Interviewer: Which surface of RelE, a bacterial addiction module toxin, does this minibinder cover?

The target sequence is MRIVGRDKLDEFCRAHADSRNWISNWIADTKSASWWSPQDIKAQYATASFLAENRVIFNVKGNRYRMEVLVAYNTGVVIIRWIGTHAEYTKRLS

The starting design is QSLFSLDLDLFAGFNFSEEEKAFLKKAYAEDFAIFKRAQEEEGETYTEEDFRNDLPEFLKDFKKRQQ

Here is the predicted structure of the unmutated complex.
């Protein structure tokens, strides 16, 4: 997959050093992955949530953080939309 | 801004059937709509020019995935 908006992840890692290894691994794994459907993502990230309009939510560092992306399965593009704490994500939902 | 830009000689150098071309035009239009919505809502910048520049690699990946 091709990742767009990595600046958001780099900035988040600067503020949350404990997320750095997970995010670095996610970037490497995603760049090497070929996701054709949500099932391909679910097979690799069992706790991922799938929302309307091609939105996918990843659990970062277990239950600590959430990352929302948009996935374009036909072109293999992943757009980083948002990343933050679990509490911030819960507030976004309300 | 339109799928019209996907009808250029961008398929040149690839041995795609007319059925494959029709599928790719439709599939990539769907993805392009996602990119435009993201740009409008959040100011994300995956532009039509970025898409055109990436298109040769997407087509190579499609050929590889057909195996």
């Amino acid at each position: 997959m091709r990742i767009v908006g990595r600046d958001k992840l780099d900035e988040f890692c600067r503020a949350h050093a404990d997320s750095r290894n997970w995010i670095s691994n996610w970037i490497a794994d995603t760049k090497s992955a070929s996701w054709w459907s949500p099932q391909d993502i679910k097979a690799q990230y069992a706790t991922a949530s799938f929302l309307a309009e091609n939105r996918v939510i990843f659990n970062v560092k277990g239950n600590r953080y959430r990352m929302e992306v948009l996935v374009a399965y036909n072109t293999g593009v992943v757009i980083i939309r948002w990343i933050g704490t679990h509490a911030e994500y819960t507030k976004r939902l309300s | 801004q339109s799928l019209f830009s996907l009808d250029l000689d961008l398929f040149a150098g690839f041995n795609f059937s007319e059925e494959e071309k029709a599928f790719l035009k439709k599939a990539y239009a769907e993805d392009f709509a996602i990119f435009k919505r993201a740009q409008e809502e959040e100011g994300e910048t995956y532009t039509e020019e970025d898409f055109r520049n990436d298109l040769p690699e997407f087509l190579k990946d499609f050929k590889k995935r057909q195996q």

Designer: It covers several strands and their adjoining loops. The binder's second helix lies across the target's Leu70, Ala72, Val77 and Ile79 and the loop holding Asn74 and Thr75. Its third helix reaches the target's Arg2 and Trp36. All structures and binding effects here come from computation, not measurement.

Interviewer: Each trial changes the incumbent, the best binder so far. What about glutamate 41 to methionine, phenylalanine 51 to asparagine and phenylalanine 58 to methionine?

Designer: The trio is predicted to weaken binding. Glu41 pairs with the target's Arg81, Phe58 rests on its Thr75 and Val77, and Phe51 grazes Thr75. Losing a charge and aromatic bulk may matter, but the variant has no reliable pose to inspect.

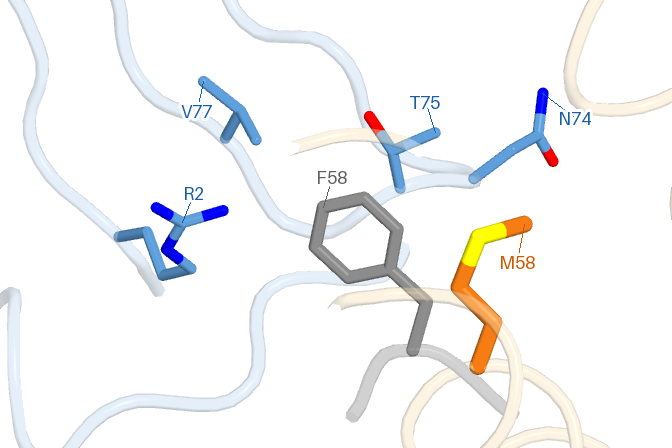
Phenylalanine 58 to methionine near the target's Thr75 and Val77, with the old side chain gray, the new orange and target residues blue. The close-ups each come from a single predicted structure, whose polar contacts are dashed; the text counts only contacts that most of the models share.

Interviewer: And phenylalanine 51 to histidine with phenylalanine 58 to tyrosine?

Designer: Predicted binding weakens, and the binder's placement becomes uncertain. Both third-helix rings turn more polar beside the target's Thr75, but I cannot separate their effects.

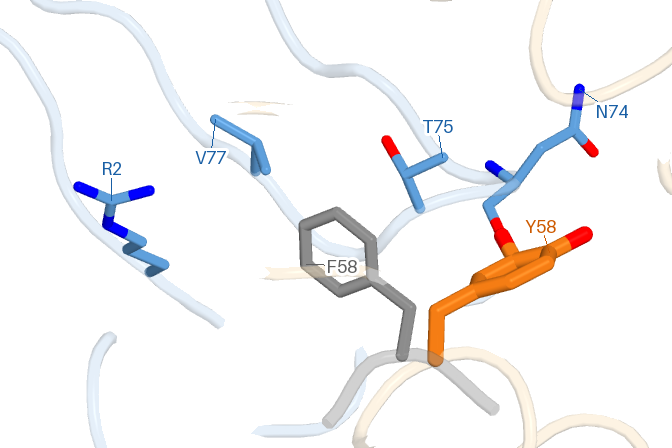
Phenylalanine 58 to tyrosine near the target's Thr75 and Val77.

Interviewer: How do glutamate 42 to lysine and arginine 65 to phenylalanine fare?

Designer: They are predicted to weaken binding. Glu42 forms a salt bridge with the target's Arg81, which lysine would probably repel, and Arg65 lies against the target's Trp36. No dependable pose emerges.

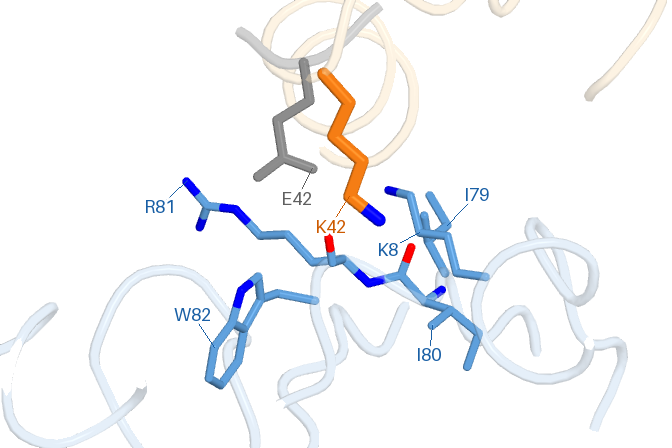
Glutamate 42 to lysine, overlaid on the earlier pose, near the target's Lys8 and Arg81.

Interviewer: What about alanine 38 to isoleucine with tyrosine 46 to isoleucine?

Designer: Predicted binding stays about level, so the start remains the incumbent. Ile38 reaches the target's Leu70, Ile79 and Arg81 more fully than alanine, while loop residue 46 trades the target's Val4 for Ile79. The binder shifts, and its Asp31 loses a hydrogen bond to Asn74, perhaps offsetting the added packing.

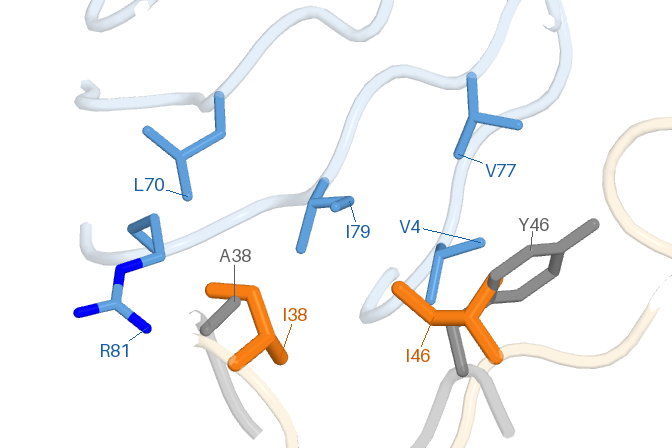
Alanine 38 to isoleucine and tyrosine 46 to isoleucine near the target's Val4, Leu70 and Ile79.

Interviewer: And isoleucine 34 to valine with arginine 37 to leucine?

Designer: This pair is predicted to strengthen binding greatly, and becomes the incumbent. Arg37 only brushes the target's Glu53, whereas leucine sits against Glu53 and Leu70. The smaller Val34 gives up Leu70 but keeps Asn54. The binder's Asp31 gains a hydrogen bond to Tyr73's backbone, and its Glu41 a salt bridge to Arg55. The helix may be seating better, though neither change earns the credit alone.

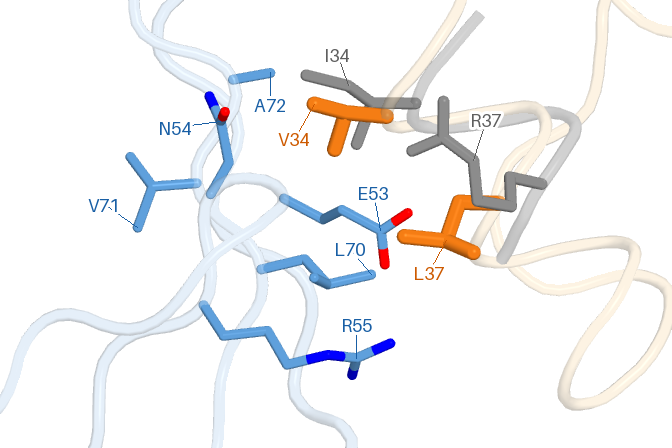
Isoleucine 34 to valine and arginine 37 to leucine near the target's Glu53, Asn54 and Leu70.

Interviewer: What follows from leucine 37 to arginine with lysine 64 to arginine?

Designer: A large weakening of binding is predicted. Arg37 makes a salt bridge and backbone hydrogen bond with the target's Glu53 but leaves Leu70. The binder's Tyr28 loses Asn74 and Thr75, and its Asp31 loses Tyr73. Position 64 has no lasting contact either way. The loosened grip on the loop may matter, but its cause is unclear.

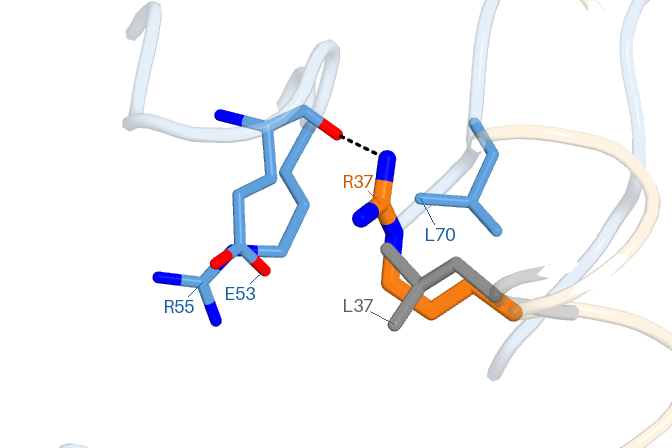
Leucine 37 to arginine near the target's Glu53 and Leu70.

Interviewer: How about phenylalanine 35 to isoleucine and arginine 65 to histidine?

Designer: Binding is predicted to weaken sharply, with no settled pose. Phe35 covers the target's Ala72, Thr75, Val77 and Ile79, where a branched side chain may fit poorly. Histidine may also be too short to copy Arg65's hydrogen bond to the target's Tyr73 backbone.

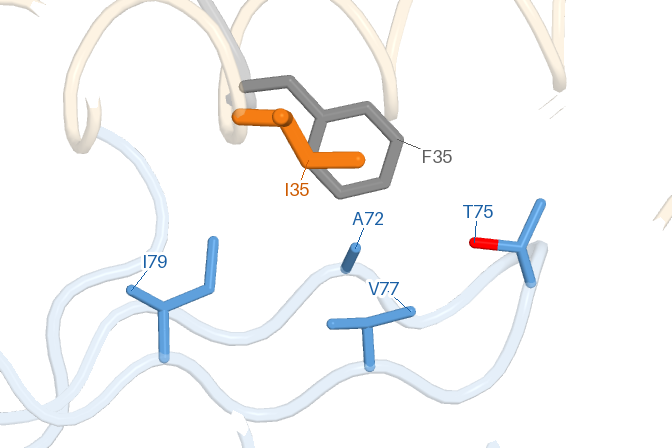
Phenylalanine 35 to isoleucine near the target's Ala72, Thr75, Val77 and Ile79.

Interviewer: And phenylalanine 35 to histidine, leucine 37 to arginine and glutamate 44 to isoleucine?

Designer: Together they are predicted to weaken binding greatly. Phe35 and Leu37 cover the target's nonpolar patch, while Glu44, in a binder loop, has no regular partner. Without a trustworthy pose, I cannot single out a cause.

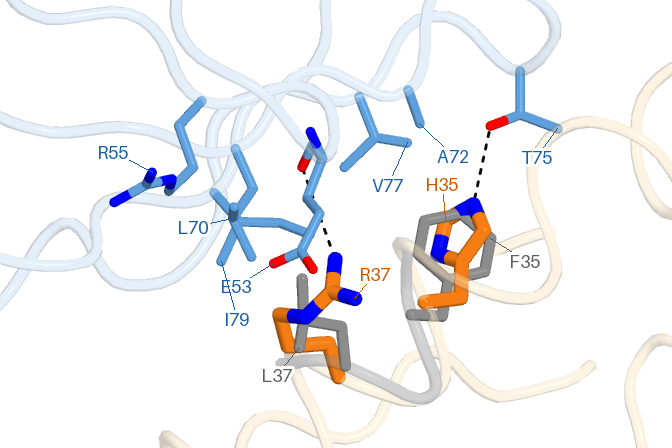
Phenylalanine 35 to histidine and leucine 37 to arginine near the target's Glu53, Leu70, Thr75 and Val77.

Interviewer: What about aspartate 31 to glutamine, threonine 45 to tyrosine and phenylalanine 58 to histidine?

Designer: The prediction is much weaker binding and an unresolved pose. Asp31 hydrogen-bonds to the target's backbone from Tyr73 to Thr75, and to the Asn74 and Thr75 side chains. Longer, neutral glutamine may not fit that network. The other changes disturb residues touching the target's Ile79, Thr75 and Val77.

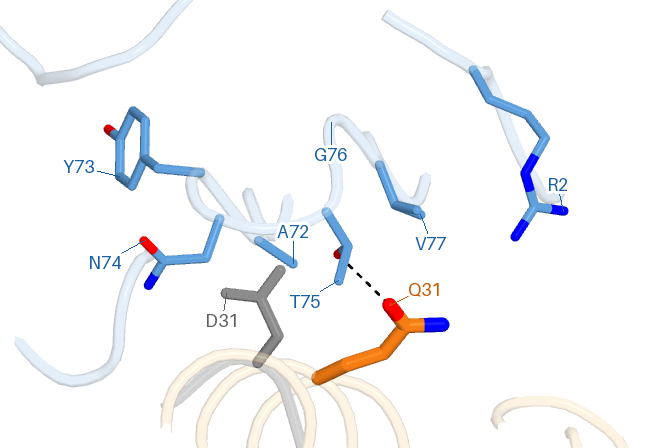
Aspartate 31 to glutamine near the target's Tyr73, Asn74 and Thr75.

Interviewer: And glutamate 30 to leucine with aspartate 31 to glutamine?

Designer: Again, predicted binding weakens greatly and placement is unreliable. Glu30 only skims the target's Asn54 and Asn74, so I suspect the loss of Asp31's hydrogen bonds.

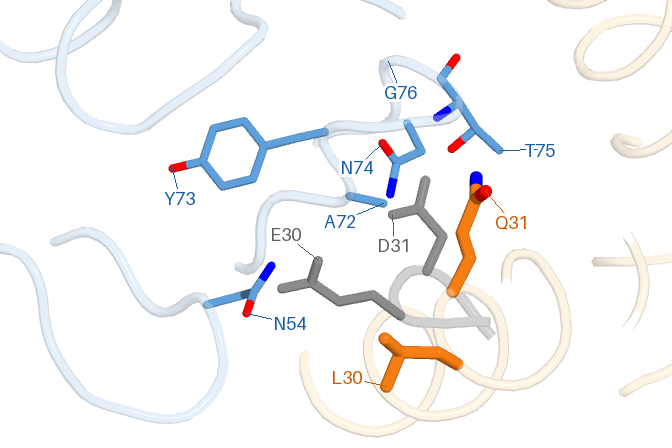
Aspartate 31 to glutamine and glutamate 30 to leucine, overlaid on the earlier pose, near the target's Asn54, Asn74 and Thr75.

Interviewer: How do valine 34 to leucine, glutamate 41 to tryptophan and aspartate 54 to tyrosine do?

Designer: They are predicted to weaken binding substantially. Leu34 adds the target's Leu70 and Ala72, and Trp41 spreads over Glu53, Arg55, Leu70 and Arg81. But Glu41's salt bridges to Arg55 and Arg81 vanish, as does Asp54's to Arg2. Extra bulk seems a poor trade for charge pairing here.

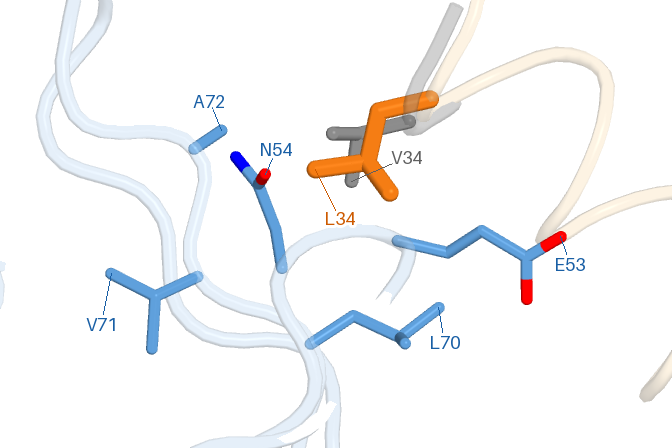
Valine 34 to leucine near the target's Asn54, Leu70 and Ala72.

Interviewer: What about tyrosine 28 to phenylalanine with phenylalanine 35 to histidine?

Designer: These are predicted to strengthen binding, and both enter the incumbent. Phe28 keeps tyrosine's contacts with the target's Asn74 and Thr75. His35 releases Ile79, stays against Ala72 and Val77, and hydrogen-bonds to Thr75. A polar ring plausibly suits this border between nonpolar strand and polar loop. It also appeared in a losing trio, so its companions seem to matter.

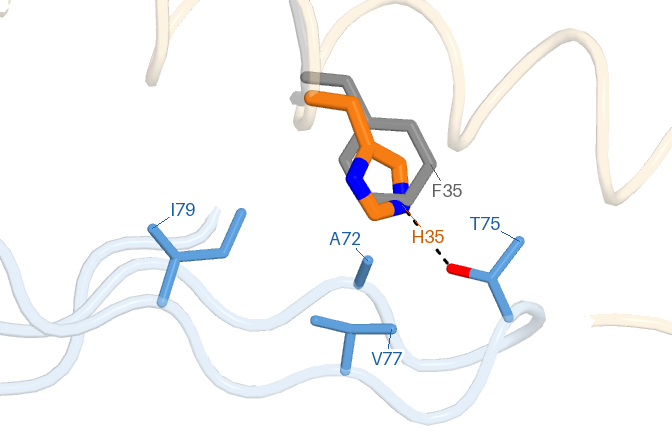
Phenylalanine 35 to histidine near the target's Ala72, Thr75, Val77 and Ile79.

Interviewer: And aspartate 31 to lysine, leucine 37 to phenylalanine and glutamate 42 to aspartate?

Designer: Much weaker binding is predicted, with no convincing pose. Lysine cannot accept Asp31's hydrogen bonds from the target's loop. Phenylalanine might crowd the target's Glu53 and Leu70, and aspartate might fall short of Glu42's partners, Lys8 and Arg81.

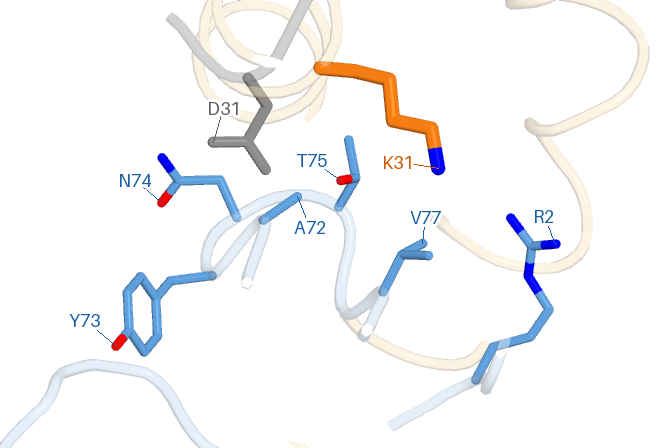
Aspartate 31 to lysine, overlaid on the earlier pose, near the target's Asn74 and Thr75.

Interviewer: What about aspartate 31 to asparagine, phenylalanine 62 to valine and arginine 65 to methionine?

Designer: Predicted binding weakens severely, and the arrangement is uncertain. Asparagine keeps Asp31's size but drops its charge. Valine offers less surface to the target's Trp36, and methionine cannot donate Arg65's hydrogen bonds to the backbone of Trp35, Tyr73 and Asn74. Any of these could contribute.

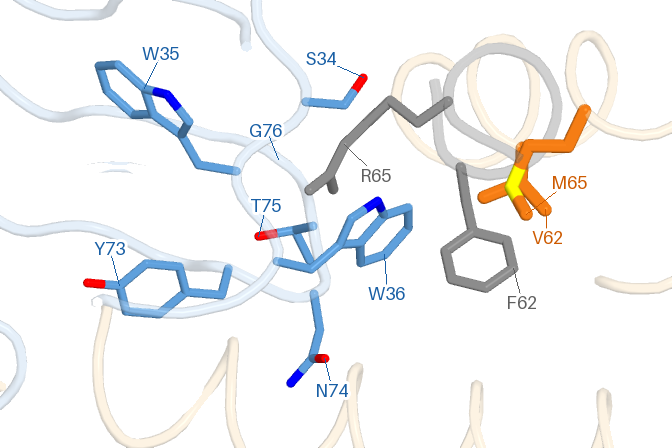
Arginine 65 to methionine and phenylalanine 62 to valine, overlaid on the earlier pose, near the target's Trp35, Trp36 and Tyr73.

Interviewer: And phenylalanine 28 to leucine, phenylalanine 51 to histidine and arginine 65 to threonine?

Designer: This set is predicted to weaken binding greatly, leaving the pose in doubt. Both phenylalanines lean on the target's Thr75, and threonine probably lacks the reach for Arg65's backbone bonds.

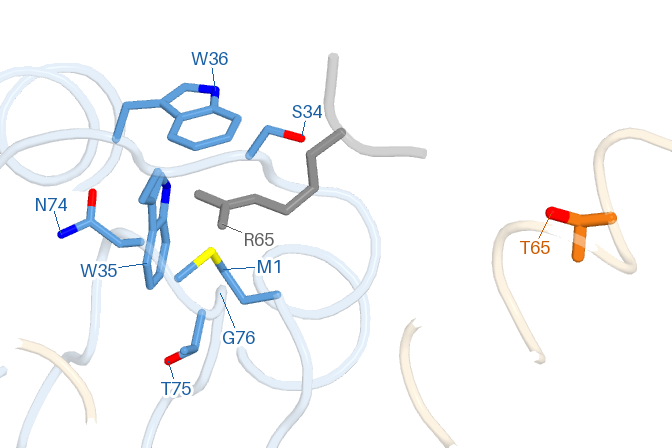
Arginine 65 to threonine, overlaid on the earlier pose, near the target's Trp35, Trp36 and Asn74.

Interviewer: How about phenylalanine 14 to proline, leucine 37 to arginine and aspartate 54 to lysine?

Designer: Binding is predicted to strengthen, so all three carry forward. Arg37 exchanges the target's Leu70 for a salt bridge and backbone hydrogen bond with Glu53. Positions 14 and 54 have no stable target contact before or after. Arginine made the same bonds in a much weaker variant, so contacts alone do not explain the gain.

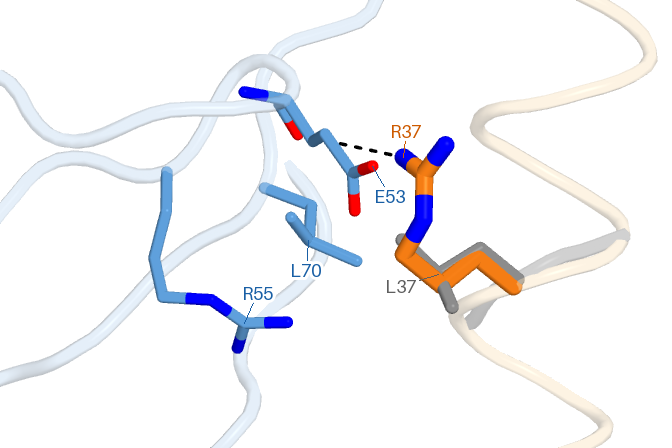
Leucine 37 to arginine near the target's Glu53, Arg55 and Leu70.

Interviewer: And glutamate 30 to leucine with phenylalanine 58 to tyrosine?

Designer: Predicted binding hardly moves, and the incumbent stays. Leu30 loses a faint touch on the target's Asn74, while Tyr58 keeps Thr75. Their tolerance here hints that their earlier partners, Gln31 and His51, caused those setbacks, although the surrounding design differs.

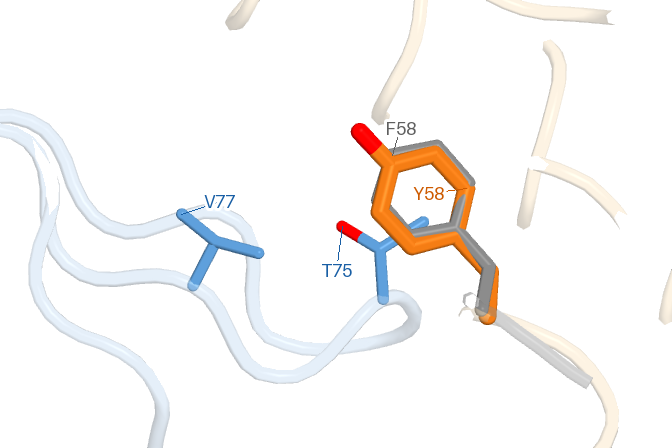
Phenylalanine 58 to tyrosine near the target's Thr75 and Val77.

Interviewer: What about glutamate 48 to asparagine with glutamine 66 to valine?

Designer: They are predicted to weaken binding greatly. Neither new residue holds the target, and of the old pair only Gln66 grazes it, at Trp36. Yet the binder shifts, its Asp31 losing a hydrogen bond to Asn74 and its Glu41 the bridge to Arg55. Local contacts do not explain that shift.

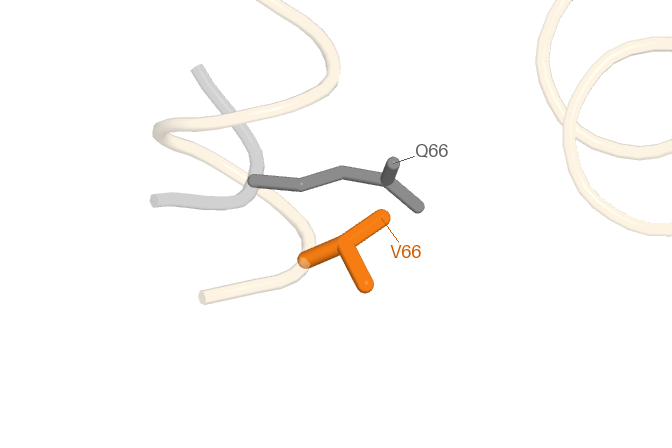
Glutamine 66 to valine, with the old binder overlaid on the new pose and no target residue close enough to draw.

Interviewer: Which design comes out best?

Designer: The one from the trial introducing Pro14. It is predicted to bind far more strongly than the start, with a confidently modelled interface. It carries Pro14, Phe28, Val34, His35 and Lys54, with Arg37 restored.

Its sequence is QSLFSLDLDLFAGPNFSEEEKAFLKKAFAEDFAVHKRAQEEEGETYTEEDFRNKLPEFLKDFKKRQQ

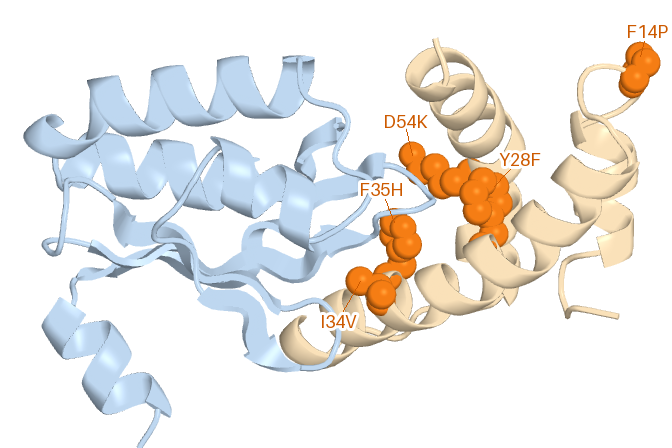
The final complex, with the target pale blue, the binder pale orange and side chains differing from the start as orange spheres.

Interviewer: So what does this target want from a binder?

Designer: The predictions favor a firm hold on the target's Tyr73 to Thr75 loop, through the short, charged Asp31 and the long hydrogen-bond donor Arg65. Every variant replacing either fared worse, though always alongside other changes.

Around that loop, they favor aromatic rings at binder positions 28, 51 and 58, and at 62 against the target's Trp36. Position 35 suits histidine or phenylalanine, and 34 a compact valine. Position 37 can take leucine or arginine, depending on context. Acidic residues should face the target's positive charges: Glu41 and Glu42 toward Arg55, Arg81 and Lys8, and Glu57 and Asp61 toward Arg2.

The predictions argue against reversing the charge at 42, trading salt bridges for bulk, making position 51 polar, or assuming that residues with little target contact are free to change.